A minibinder for a bacterial GDP-mannose pyrophosphatase

Our target was a bacterial GDP-mannose pyrophosphatase, with this sequence: MATINHKRTLHHGRVFEFTVENVHLDNDVTIDLEIIRHPGASAVVPITEEGAVILIKQYRHAVANYIWEIPAGTFDGKEDPLACARRELIEETGFAARRWQRLGAVTPVPGYSDERIHLFMARDLTPAKQRLDHDEILQVHTIAFDQVMEMIFDGQIEDAKTIAGILLAMKRRDS

We started from this 74-residue binder: RRKKMTKEEAIKLATEVAEQYIEIMSEEDYEGYNEERLDEEIARNMQLVFEEYADEETIEELSDLAIEIVRSAQ

Folding the sequences together gives this model.
């Protein structure tokens, strides 16, 4: 297990911190690593009574495009993952859900970030009030599950947490 | 003001919210959360779920119910 000798924060961002960490690795190498320290996030696979998936098509500046995603958001501080999932589903889509299952968690970019995304499936959807942040640009779509699978296999869906969440949900949607 | 949900229906839904917290938080691989904030987060969730269906007093009662159920299981 590596030892952190010292750490320098280069930028305190709105979401994450950008650090340089001098580490001593188990192979006896000492090196500076550039690290994004992230508070964590939750993501939701919302399933309608008909078996369709609610996806968002969200503008992401980092890739300069709209991409297909399951609803997701970063923790408010040390927020509980389920509480975050429930909140973000409502805020991004305008749907609450009555039935929740944990699907697991993913580490999307371990090469340079400690971000963890906790994944949930949500069913028995009910209307609620959508509340987008001022900097969120997204559209809500309801798409048949089989069509979502086709979109994954033909490359229309490229977001890693979305692919992982949908595939995990496929194994559990019948329980 | 239109009634959208009976008191019995609202209590049932609030109980379901609490039971799901209990069930999911008991899973072996459920990771870190801030117990000090959990009551506040449950109350926020209840507000978001019920704000279109109930008045503030009712939402507060449902939140207190959900919080108590979760605490009793801890």
């Amino acid at each position: 297990m590596a030892t952190i000798n010292h750490k320098r924060t280069l930028h305190h961002g709105r979401v994450f911190e950008f650090t340089v960490e001098n580490v001593h690795l188990d192979n006896d190498v000492t090196i500076d690593l550039e690290i994004i320290r992230h508070p964590g996030a939750s993501a939701v696979v919302p399933i309608t009574e008909e078996g369709a998936v609610i996806l968002i098509k969200q503008y992401r500046h980092a890739v300069a495009n709209y991409i297909w995603e399951i609803p997701a958001g970063t923790f408010d501080g040390k927020e509980d993952p389920l509480a975050c999932a429930r909140r973000e589903l409502i805020e991004e889509t305008g749907f609450a859900a009555r039935r929740w299952q944990r699907l697991g968690a993913v580490t999307p970019v371990p090469g340079y970030s400690d971000e963890r995304i906790h994944l949930f499936m949500a069913r028995d959807l009910t209307p609620a009030k959508q509340r987008l942040d001022h900097d969120e640009i997204l559209q809500v779509h309801t798409i048949a599950f089989d069509q979502v699978m086709e979109m994954i296999f033909d490359g229309q869906i490229e977001d890693a947490k979305t692919i992982a969440g949908i595939l995990l949900a496929m194994k559990r949607r019948d329980s | 003001r239109r009634k959208k949900m009976t008191k019995e229906e609202a209590i049932k839904l609030a109980t379901e919210v609490a039971e799901q917290y209990i069930e999911i938080m008991s899973e072996e691989d459920y990771e870190g959360y801030n117990e000090e904030r959990l009551d506040e987060e449950i109350a926020r969730n209840m507000q978001l779920v019920f704000e279109e269906y109930a008045d503030e007093e009712t939402i507060e009662e449902l939140s207190d119910l959900a919080i108590e159920i979760v605490r009793s299981a801890q």

Every structure and outcome you will meet here was computed, and none was measured.

We began with R37N in the binder: likely a far poorer binder than the incumbent, our best design so far, which was still the starting one. R37, on the binder's second helix, had hydrogen-bonded to the backbone of target D76. The mutant had no reliable docked structure, perhaps because asparagine was too short to reach that loop.

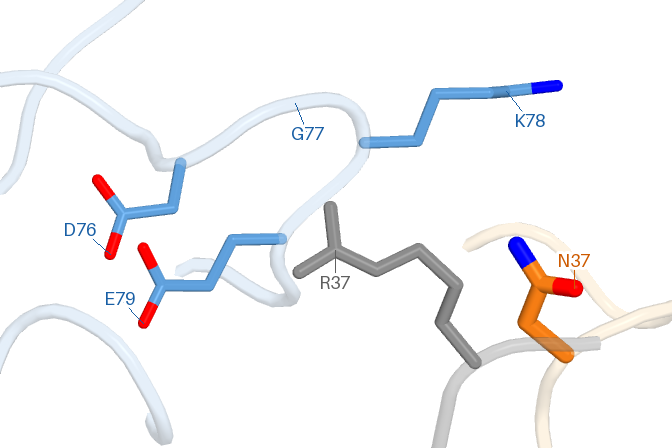
R37N near target D76, G77, K78 and E79, with the old side chain gray, the new one orange and target residues blue. Each close-up shows one of several predicted models, with close polar atoms joined by dashes; the description keeps to bonds found in a majority of the models.

We checked R44D in silico, and it looked like a major downgrade. R44, on the same helix, had formed salt bridges with target D76 and E91 while lying against R87. Aspartate would put a negative charge near two acids, which may be why the mutant could not be placed with confidence.

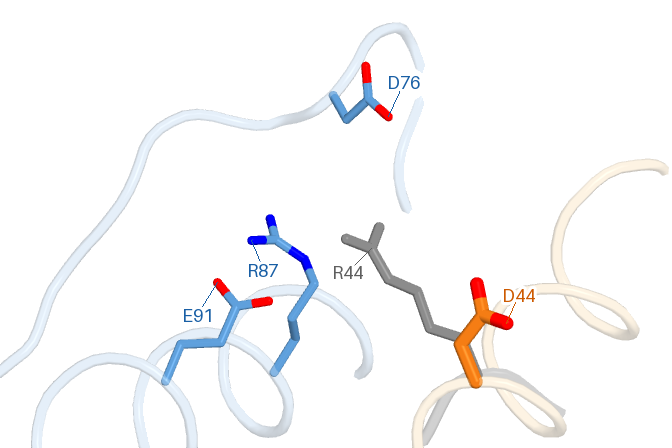
R44D with target D76, R87 and E91.

The predicted effect of Y30F on binding was strongly negative. Y30, in the loop between the binder's first two helices, had hydrogen-bonded to target D80 and the backbone of L82, and rested against D80, P81, R102 and F120. Removing only its hydroxyl left no trustworthy complex, suggesting that those hydrogen bonds mattered.

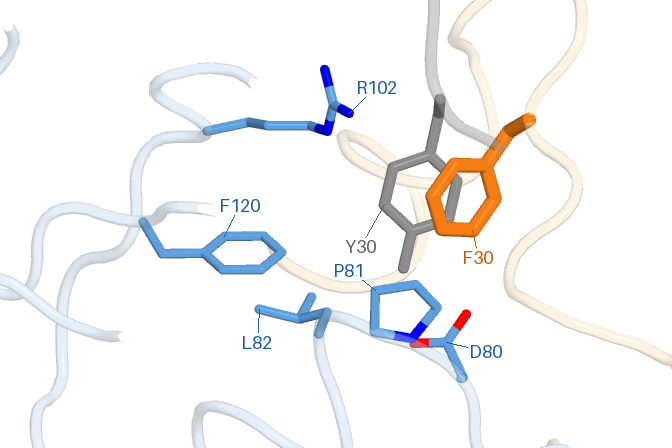
Y30F, laid onto the incumbent's pose, with target D80, P81, L82, R102 and F120.

Consider E27Y. Relative to the incumbent, predicted affinity was sharply lowered. E27, in the same binder loop, had only grazed target R102, yet the mutant found no convincing fit. So faint a contact does not explain the loss.

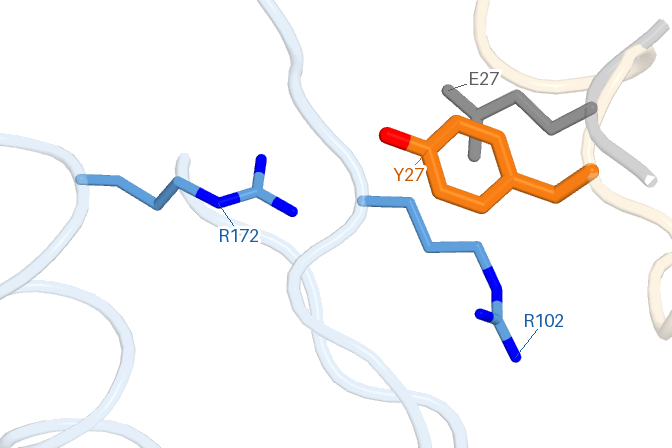
E27Y with target R102 and R172.

Per the model, L48H probably lowered affinity a great deal. L48, on the binder's second helix, had lain against target R87 and I90. The mutant's placement was uncertain; a polar ring was plausibly a poor substitute for leucine against that greasy surface.

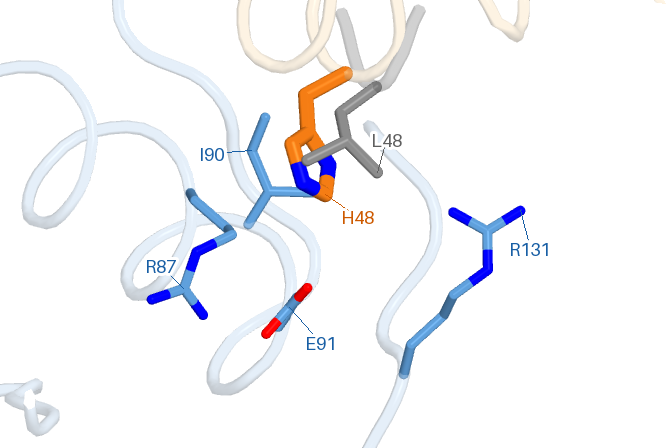
L48H, laid onto the incumbent's pose, with target R87, I90, E91 and R131.

Next came Y21V, Y30L and E51R together: likely a poorer binder than the incumbent. Y21, on the binder's first helix, had covered target L82, A83 and R86, whereas valine just brushed L82. L30 made no lasting contact, and R51, on the second helix, turned a salt bridge with target R131 into a meeting of like charges. The binder shifted, gaining a salt bridge from E28 to target R102 but losing those from D29 to R102 and E31 to R116. Any of the swaps could have contributed.

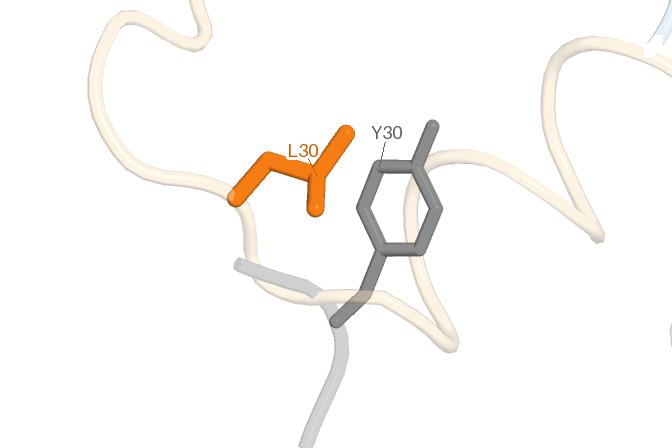
Y30L, with the old binder laid onto the new pose and no target residue close enough to draw.

We ran E16W, V49I and Y53L in silico, and the set looked like a severe downgrade. On the binder's first helix, E16 had formed a salt bridge with target R98. V49, on the second, had skimmed target I90 and A96, and loop residue Y53 had hydrogen-bonded to the backbone of target P127. Two polar links were presumably forfeited, but with no dependable structure we could not apportion blame.

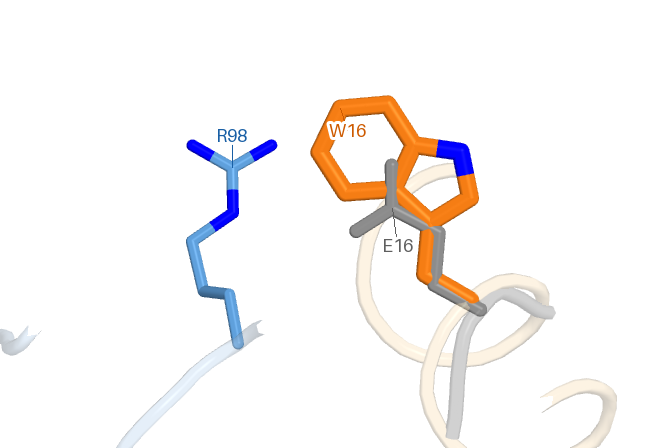
E16W, laid onto the incumbent's pose, with target R98.

The computed effect of L13A, Y21M and E52F was neutral, so the incumbent stayed. On the binder's first helix, A13 kept only a trace of leucine's contact with target R98, and M21 only grazed target L82 and R86. Loop residue 52, however, went from brushing target K129 to lying against I90, A128 and K129. The binder moved, with E27 gaining a salt bridge to target R102 and R37 losing its hydrogen bond. Gains and losses may have cancelled.

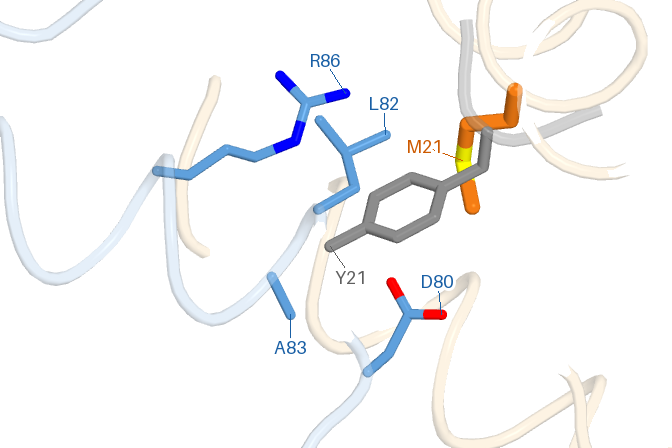
Y21M with target D80, L82, A83 and R86.

Now take L13E, N34Q and L48D. Modelled affinity fell far below the incumbent's, and no credible complex emerged. Binder L13 had rested on target R98, loop residue N34 on K78, and L48 on R87 and I90. A charge beside I90 seemed a poor match, in keeping with L48H, though the swaps were not separated.

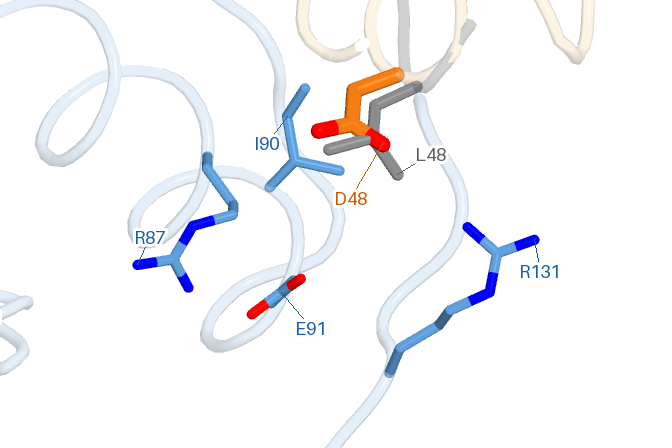
L48D, laid onto the incumbent's pose, with target R87, I90, E91 and R131.

According to the model, Q20G, I24M and R37Q probably cut affinity steeply. On the binder's first helix, Q20 had hydrogen-bonded to the backbone of target R98 and W100, and I24 had nestled against L82 and W100. The mutant, which also gave up R37, had no clear binding mode. Glycine cannot make side-chain hydrogen bonds and tends to loosen helices, but it was only one suspect.

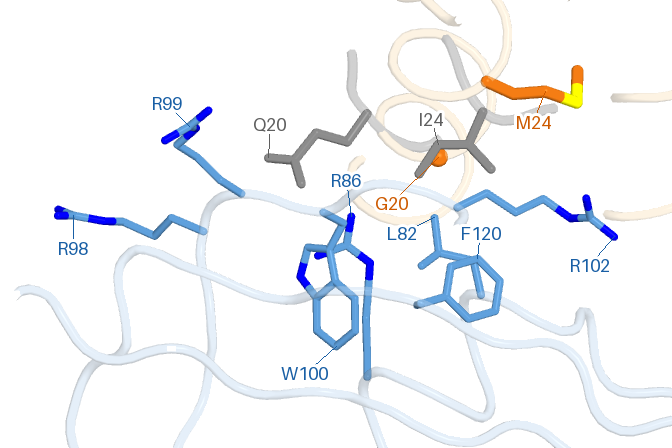
I24M and Q20G with target L82, R86, R98, W100 and neighbours.

Then came Q20M alone: likely a much weaker binder than the incumbent, again without a reliable placement. Methionine is about as long as glutamine but lacks its amide, so we inferred that this binder position needed hydrogen bonding more than bulk.

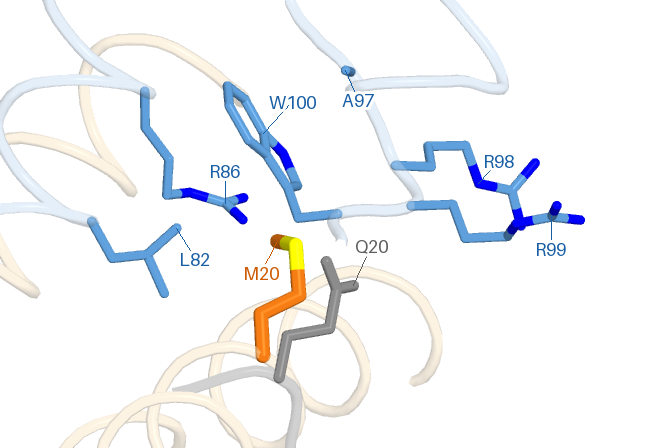
Q20M, laid onto the incumbent's pose, with target L82, R86, R98, W100 and neighbours.

We checked M25H in silico, and it looked like a major upgrade. M25, late in the binder's first helix, had made no consistent contact. Histidine lay against target D80 and hydrogen-bonded to it, plausibly giving that acid a useful extra partner. Binder Y30 stopped leaning on D80 but kept its hydrogen bond, and E31 settled against target R116. This mutant became the incumbent.

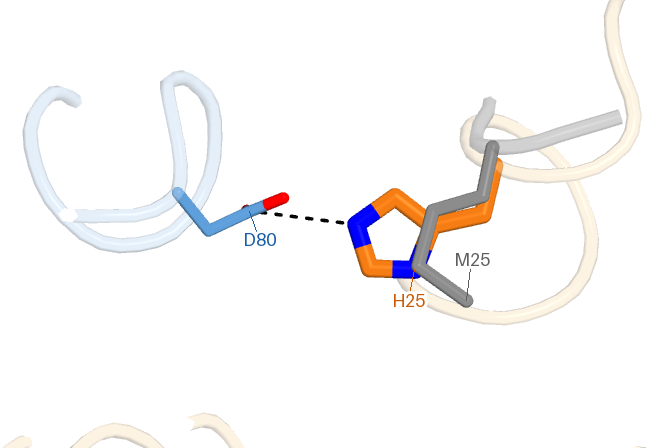
M25H with target D80.

The predicted effect of L13A, Y30F and R37S was heavily negative, with no well-defined complex. These swaps removed the binder side chains that had touched target R98 and hydrogen-bonded to D80, L82 and D76. Y30F had already been damaging alone, so it may have sufficed here, even with H25 present.

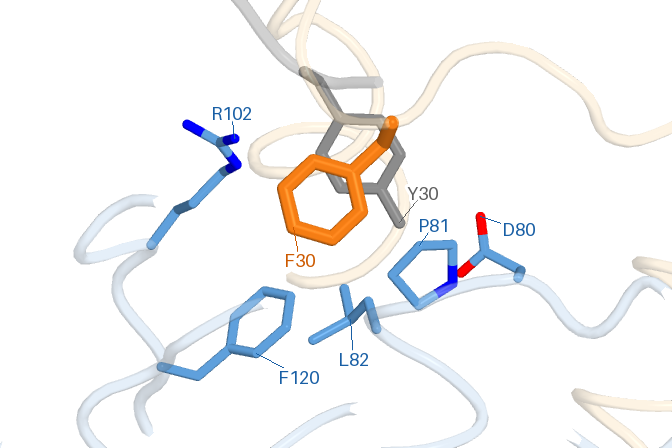
Y30F, laid onto the incumbent's pose, with target D80, P81, L82, R102 and F120.

Consider H25K. Against the incumbent, computed affinity was greatly lowered. You might expect lysine to suit target D80, yet the mutant could not be docked convincingly. Histidine's compact shape and hydrogen-bond geometry apparently offered something a flexible positive charge did not.

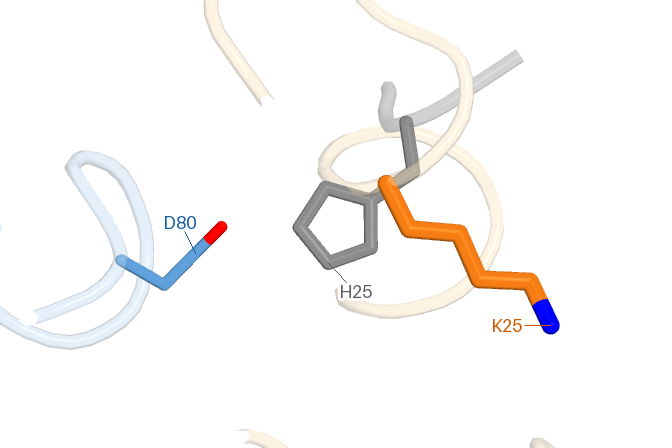
H25K, laid onto the incumbent's pose, with target D80.

Per the model, E41D probably boosted affinity. On the binder's second helix, aspartate did what glutamate had done, touching target E79 and A83 and hydrogen-bonding to the backbone of D80, still close to E79's like charge. The differences lay elsewhere: binder R37 came against E79, R44 traded its salt bridge with E91 for one with E79, Q20 gained a hydrogen bond to the backbone of R98, and E31 eased off R116. The shorter side chain may have let its neighbours settle. We carried it forward alongside H25.

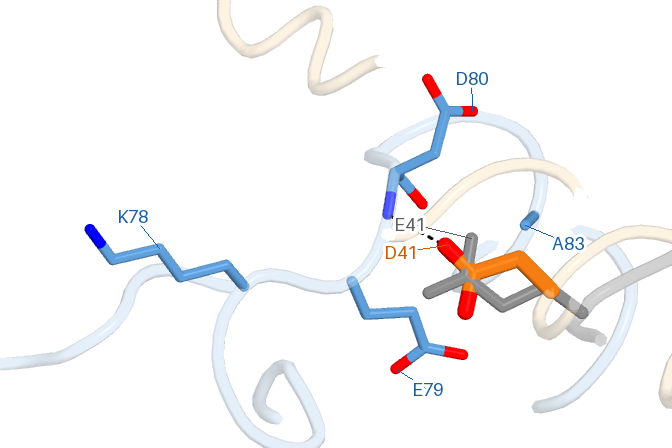
E41D with target K78, E79, D80 and A83.

We tried V17I, Y21F and E60K together: likely a better binder than the incumbent. On the binder's first helix, I17 still met target R86, and F21 still covered L82, A83 and R86. Position 60, on the third helix, had no lasting contact before or after. Binder K12 no longer sat near the like charge of target R98. Snugger nonpolar packing or less repulsion might have helped, but the contacts did not single out a swap. We kept all three.

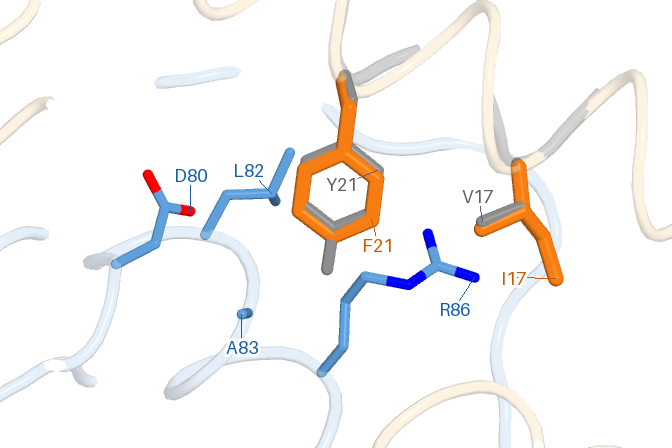
Y21F and V17I with target D80, L82, A83 and R86.

That mutant was the overall best. Carrying V17I, Y21F, M25H, E41D and E60K, it was predicted to bind far better than the start, with a confidently modelled interface. Its sequence was: RRKKMTKEEAIKLATEIAEQFIEIHSEEDYEGYNEERLDEDIARNMQLVFEEYADEETIKELSDLAIEIVRSAQ

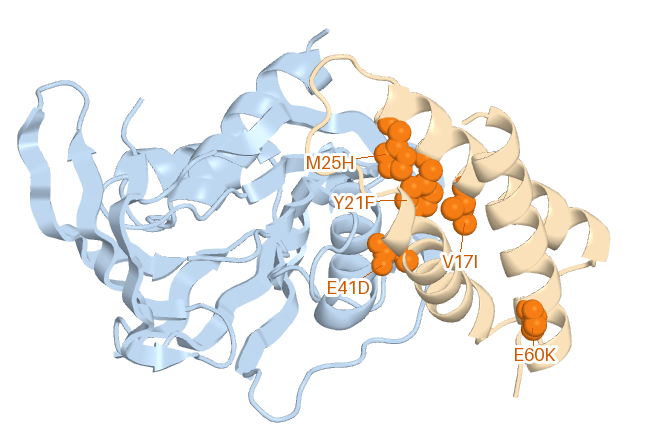
The whole final complex, with the target pale blue, the binder pale orange and side chains that differ from the start as orange spheres.

So what did this target want? Above all, the predictions favored polar partners around its D80 loop: histidine at binder position 25, tyrosine with its hydroxyl at 30, and aspartate over glutamate at 41. They favored arginine at binder positions 37 and 44, both reaching target D76, and glutamine at 20, which ended up hydrogen-bonded to target R86 and the backbone of R98.

For packing, they favored leucine at binder position 48, against target R87 and I90. The best design also had isoleucines at 17 and 24 and phenylalanine at 21, covering target L82, A83, R86 and W100, though those positions were only changed in groups. Binder acids E16, D29, E31 and E51 paired with target R98, R102, R116 and R131, but were not tested singly.

The predictions argued against shortening binder R37, reversing the charge at 44, removing the hydrogen-bonding groups at 20 or 30, putting lysine at 25, or making 48 polar. They also disfavored tyrosine at 27, a reminder that a residue with hardly any contact was not necessarily free to change.